Biochemist: The target is a PadR N-terminal domain-containing transcription regulator from Lactobacillaceae, possibly just one domain of the protein. The site spans several helices, a pair of strands and nearby loops, and the binder is a nanobody.

Target: MNTQLKKGLLDICVLAELREKESYGYAIINDLAPLIEISESTLYPILKRLLTKKAITSKSKIHNNRVRKYYQITDIGRQEIDEFVGEWGQVEKIISFIKGDEIDG

Starting nanobody: EVQLVESGGGVVQPGRSLRLSCAASGFIDTVYYIHWVRQAPGKGLEWIGNIQGGSTINYNPSLKSLVTISRDDSTNTLYLQMNSLRAEDTAIYYCARDPPDSLEYNIEDMSWGKGTLVTVSS

Computed backbone of the complex, before any changes:
């Protein structure tokens, strides 16, 4: 599978977890695990990318000298989800063509 | 690599104010947090606060009324303004940055500067 496709899908999965409420890294991993298993080393670059393009924001909380980073989705991030979902129909057409299912042409 | 150099420490009388600086050299990713931490004689590390991207600031709630963190992006310098200093504010003050590739971490695992000594004495 193309690595670029996988990266784009994972970015959207992370954004979707943040759509309802803010969260933190290990919670995102745990909440996504039923759908797709990702590691800390996979998640960190995703979060960094999403922060850089302002699709999410972050803040820190500290307890007993331990720092935890929390993330919230922005309107830019919500728009990325909507655009991805909006293009799904075309993806289904392309997959049908590739599989040869019900192809008239 | 990023290097952090604290300055502005010294001896001050109780009730006075002091502004510490943390100069960063090298590239700093906008997603990194830069922190102020202090260690009083005979005590453990106490986190003061941090700043990310020049705008998001978080404070230790017990110190929030005593300190102000700011950053000058043009000079890549972080500041810690401390007001109404007390003898218990005597400490070595450090700036430090996040460990790389960490979702969460203990403050002792950060990348530390050399520190600057503040002594509050009458």

Structural biologist: All the structures and binding effects here are computed, not measured. Numbering runs sequentially along each chain, with no antibody scheme.

Biochemist: The first round makes T56N+I107L in the nanobody. What happens?

Structural biologist: The pair is computed to be favorable and becomes the running best. In CDR2, T56 only grazes target S58, whereas N56 hydrogen-bonds to its backbone. In CDR3, L107 keeps the backbone bond to target N65 and adds packing on V67, which binder H35 now also touches. Either change could be responsible.

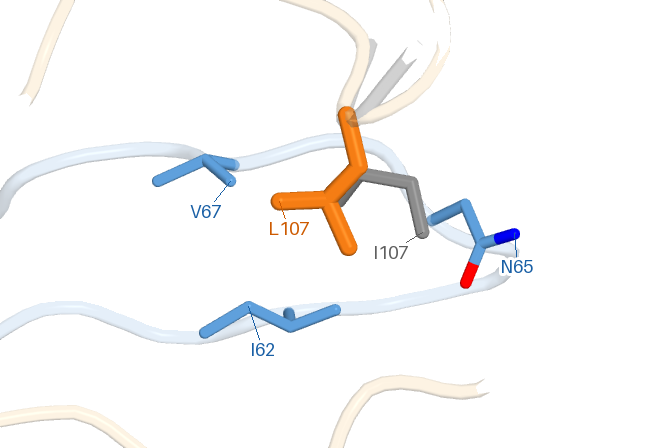
I107L beside target I62, N65 and V67, with the old side chain gray, the new one orange and target residues blue. The close-ups each come from a single predicted structure, whose polar contacts are dashed; only those that persist from model to model count as bonds in the text.

Biochemist: What about Y33N, in CDR1?

Structural biologist: The modelled interaction gets much weaker. The tyrosine hydrogen-bonds along the target strand from S58 to S60 and lies against K59, S60 and K69. Asparagine merely brushes target K69, probably being too short to span that surface.

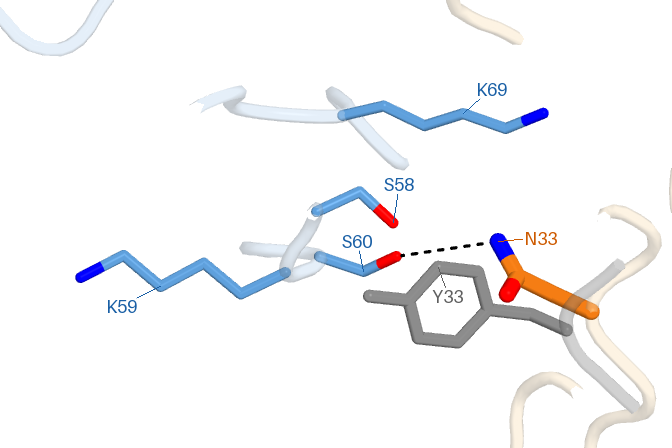
Y33N with target S58, K59, S60 and K69.

Biochemist: And N56Q+L103W?

Structural biologist: This is predicted to destabilize the complex. Q56 loses the hydrogen bond to target S58. In CDR3, L103 sits among target G25, Y26, E40, L43 and Y44, and tryptophan extends to I29, L47, K69 and Y71 too. Wider contact evidently doesn't guarantee a better fit.

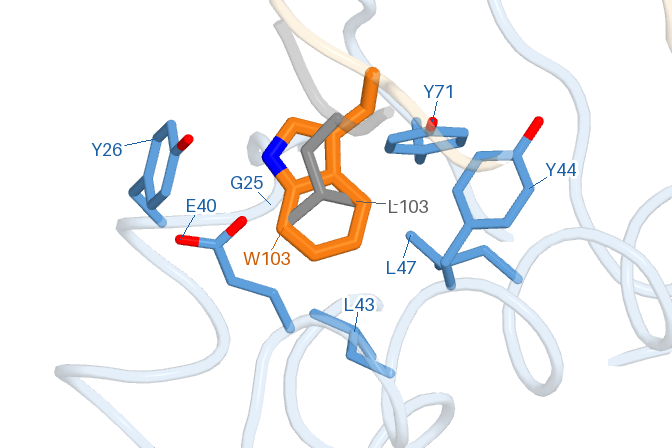
L103W among target Y26, L43, Y44, L47 and Y71.

Biochemist: How does D98E+S102K fare, in CDR3?

Structural biologist: The modelled interaction gets stronger, so both changes carry forward. E98 retains the salt bridge to target K69. S102 hardly touches that lysine, but K102 hydrogen-bonds to it through the binder's backbone, and binder D29 gains a salt bridge to target K48. The loop may sit better, though neither change is isolated.

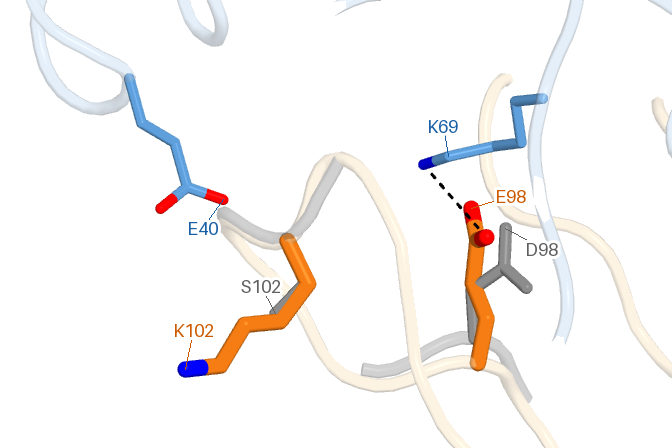
D98E+S102K near target E40 and K69.

Biochemist: What does Y105L+L107N do?

Structural biologist: It is computed to be strongly unfavorable. L105 still touches target V67 but loses the backbone bond to it, while N107 lets go of target N65. Together they appear to undo CDR3's backbone pairing with the target.

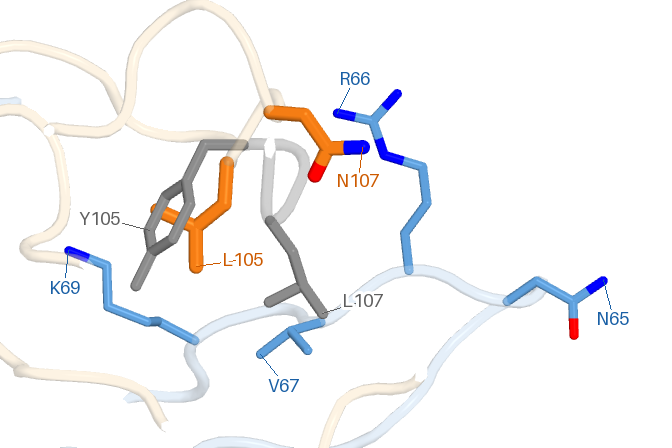
Y105L+L107N along target N65, R66, V67 and K69.

Biochemist: And N56D+E104S?

Structural biologist: That pair is predicted to destabilize the complex greatly. E104 in CDR3 forms salt bridges with target R66 and R68 and rests on Y26. Serine still contacts both arginines but cannot offset their charge, a plausible cost. D56 also loses the bond to target S58, so the blame may be shared.

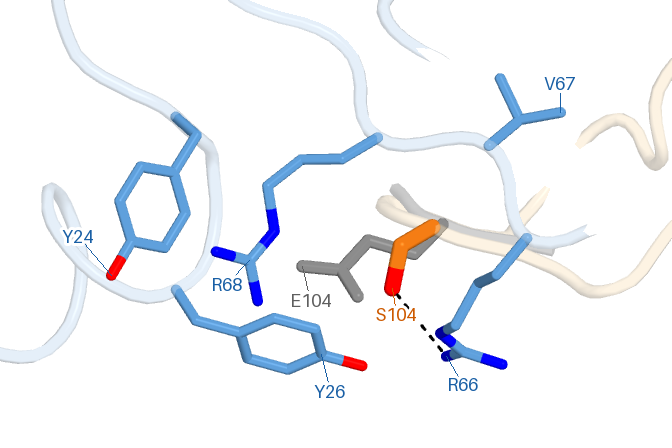
E104S facing target Y26, R66 and R68.

Biochemist: What comes of N56H+Y105W?

Structural biologist: The modelled interaction weakens. H56 gives up target S58 and finds no lasting partner. W105 preserves the backbone bond to target V67 and adds packing on K69, but the effects of the two changes can't be separated.

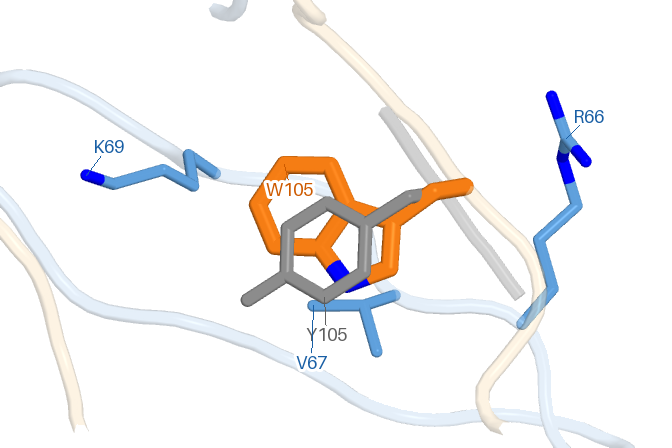
Y105W beside target R66, V67 and K69.

Biochemist: How about V31L+G54T?

Structural biologist: Predicted binding is essentially unchanged, and the running best stays. V31 in CDR1 touches target K48 and L51 on a helix, while leucine keeps only L51. Position 54, in CDR2, has no consistent contact either way.

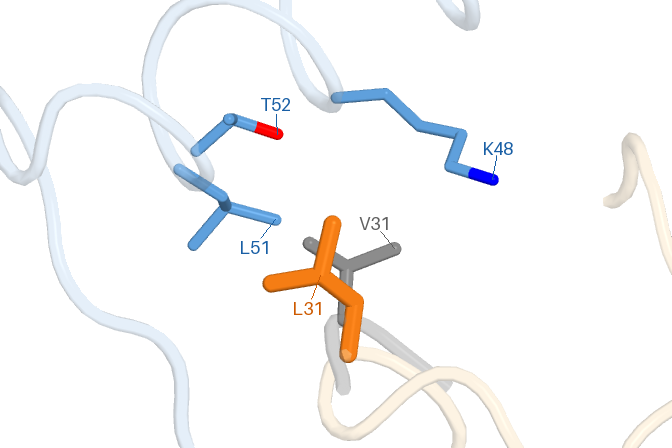
V31L against target K48, L51 and T52.

Biochemist: And E98D+L103F?

Structural biologist: This round is computed to be unfavorable. D98 keeps the salt bridge to target K69. F103 adds contacts with target L47 and Y71, and its backbone bonds to K69 where leucine's bonds to E40. The ring might displace the loop, although the shorter acid could also matter.

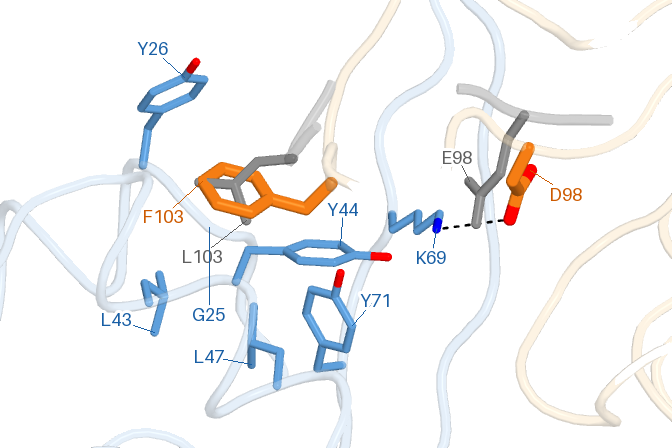
E98D+L103F with target Y26, Y44, L47, K69 and Y71.

Biochemist: What does H35V do, in CDR1?

Structural biologist: It is predicted to destabilize the complex. Histidine rests against target V67, which the smaller valine doesn't reach. Binder Y33 also loses contacts with target K59 and S60, suggesting that H35 helps position the tyrosine.

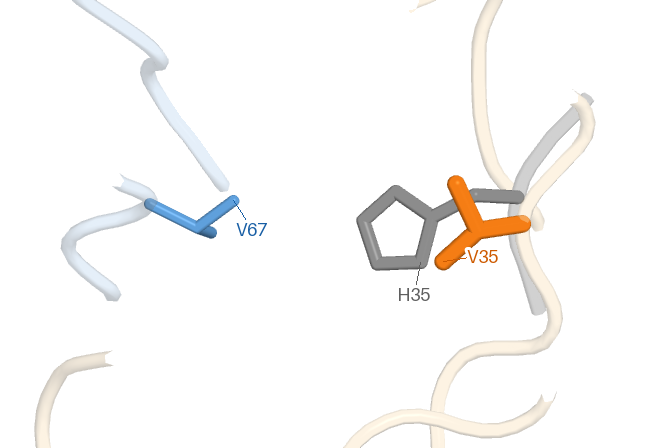
H35V near target V67.

Biochemist: And V31L by itself?

Structural biologist: The computed effect is neutral, so valine stays. This time leucine keeps target K48 and loses L51. The helix surface seems to accept either aliphatic side chain.

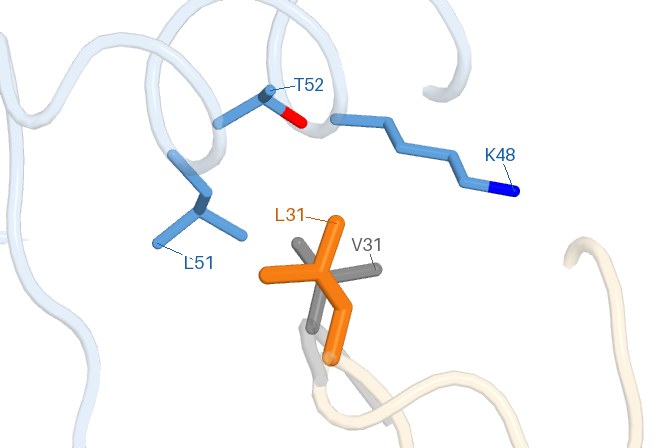
V31L beside target K48, L51 and T52.

Biochemist: What happens with N50Y+Y105L?

Structural biologist: The modelled interaction becomes far weaker. N50 in CDR2 hydrogen-bonds to target S60, while tyrosine bonds to its backbone and lies against K59 and S60. L105 retains its backbone bond to target V67 here, but binder D29 and V31 lose their hold on target K48 and L51. The nanobody may shift, through either change.

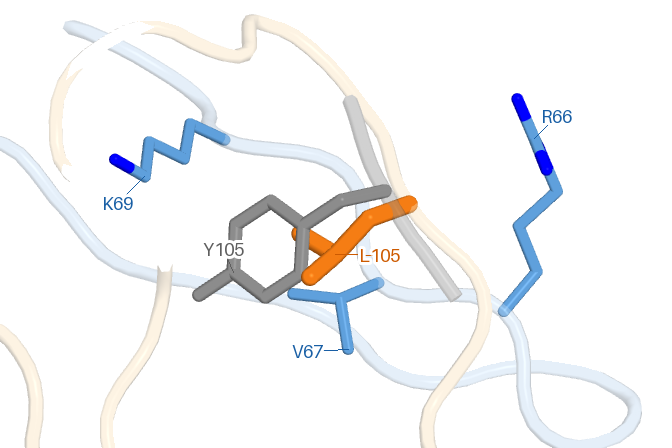
Y105L with target R66, V67 and K69.

Biochemist: How does L103H fare?

Structural biologist: It is computed to be unfavorable. Histidine keeps target G25 and Y44 and gains a backbone bond to K69, but stops packing against Y26, E40 and L43. A polar ring probably fills this recess less well than leucine.

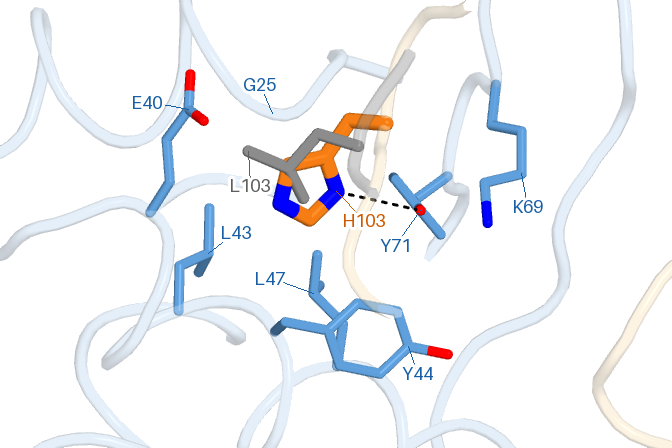
L103H among target G25, E40, L43, Y44 and K69.

Biochemist: And H35M+L107S?

Structural biologist: The prediction is a sharply destabilized complex. M35 loses target V67, and S107 loses both packing and backbone bonding with target N65. Binder D101 and K102 also drop their backbone bonds to target Y44 and K69, so the disturbance seems to spread along CDR3.

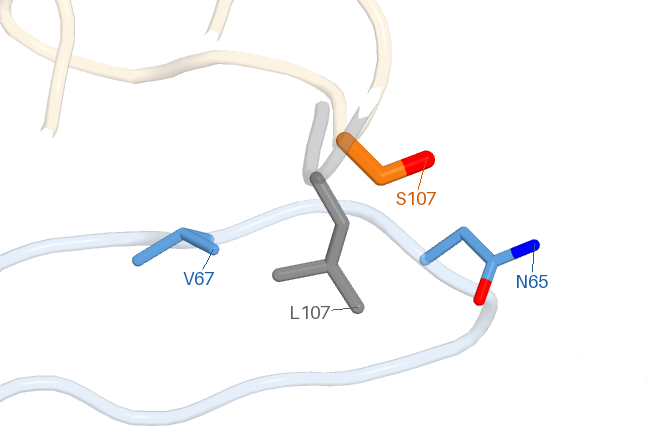
L107S near target N65 and V67.

Biochemist: What about D101G, in CDR3?

Structural biologist: It is predicted to stabilize the complex and joins the running best. Glycine keeps the backbone bond to target Y44 while giving up aspartate's packing on it. The contacts don't explain the gain. Perhaps glycine eases the loop's turn or avoids partly burying a charge.

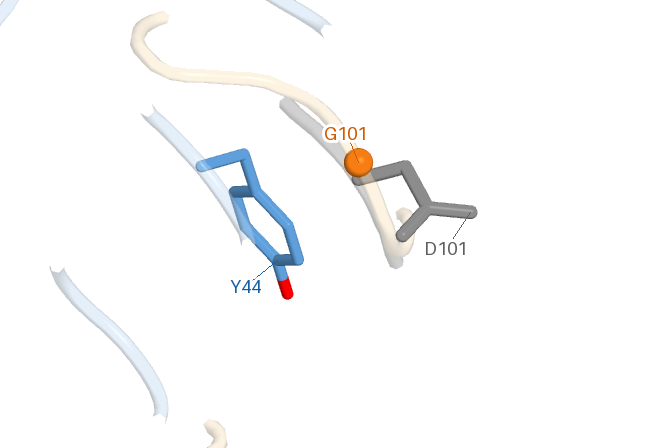
D101G beside target Y44.

Biochemist: And N56Q alone?

Structural biologist: The modelled interaction is about as strong as before, and N56 stays. Glutamine trades the hydrogen bond to target S58 for packing on S58 and K59. That bond therefore looks replaceable, which points to tryptophan as the likelier problem in N56Q+L103W.

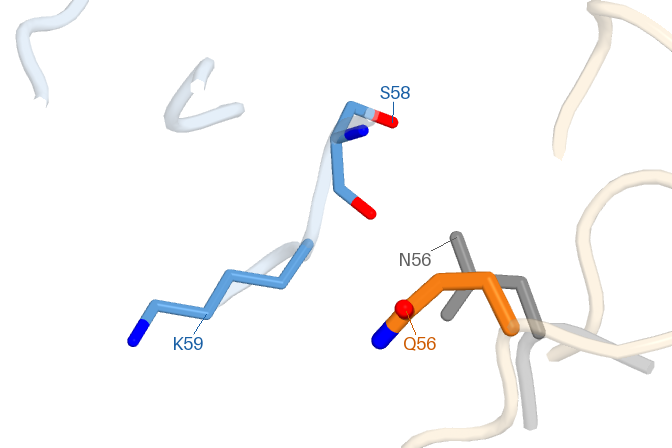
N56Q next to target S58 and K59.

Biochemist: What does P100E+L107I do?

Structural biologist: It makes no clear difference to predicted binding and isn't kept. P100 in CDR3 only skims target Y44, whereas glutamate packs there and forms a salt bridge with K48. I107 holds target N65 as leucine does. Losing proline's rigidity might offset the new contacts.

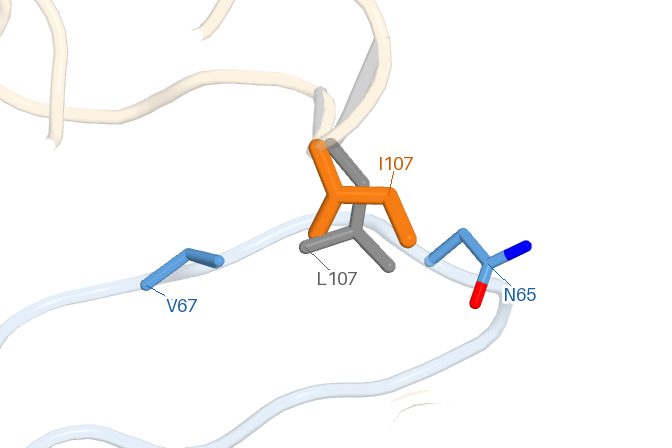
L107I with target N65 and V67.

Biochemist: Which design comes out best overall?

Structural biologist: The one carrying T56N+D98E+D101G+S102K+I107L, whose modelled interaction is far stronger than the starting design's, with a confidently predicted interface.

Final nanobody: EVQLVESGGGVVQPGRSLRLSCAASGFIDTVYYIHWVRQAPGKGLEWIGNIQGGSNINYNPSLKSLVTISRDDSTNTLYLQMNSLRAEDTAIYYCAREPPGKLEYNLEDMSWGKGTLVTVSS

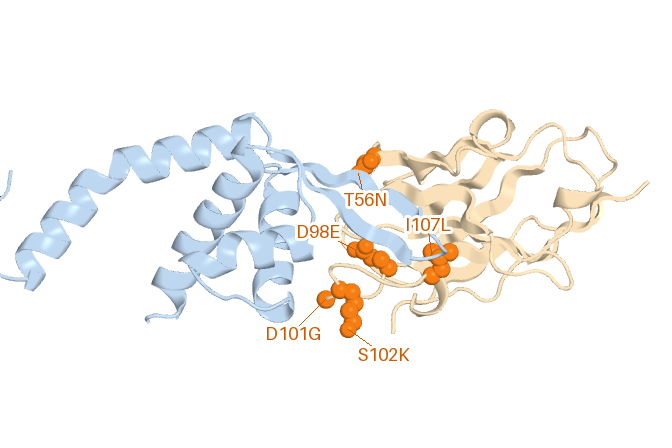
The whole final complex, with the target pale blue, the binder pale orange and side chains that differ from the start as orange spheres.

Biochemist: So what does this target want from a binder?

Structural biologist: The predictions favor a CDR3 whose backbone pairs with target N65 and V67, with tyrosine at binder position 105 and leucine or isoleucine at 107. They also favor leucine at 103 against the target helices, glycine at 101, and glutamates at 98 and 104, the former facing target K69 and the latter R66 and R68. In CDR1, Y33 and H35 supply rings that reach the target strands, while CDR2 offers amides at 50, 52 and 56 to target S58 and S60. Binder position 31 tolerates valine or leucine, and 56 asparagine or glutamine.

Single changes argue against shrinking binder residues 33 or 35, or placing histidine at 103. Paired changes suggest, less certainly, avoiding large aromatics at 50 and 103, leucine at 105, small polar residues at 107, and loss of the charge at 104.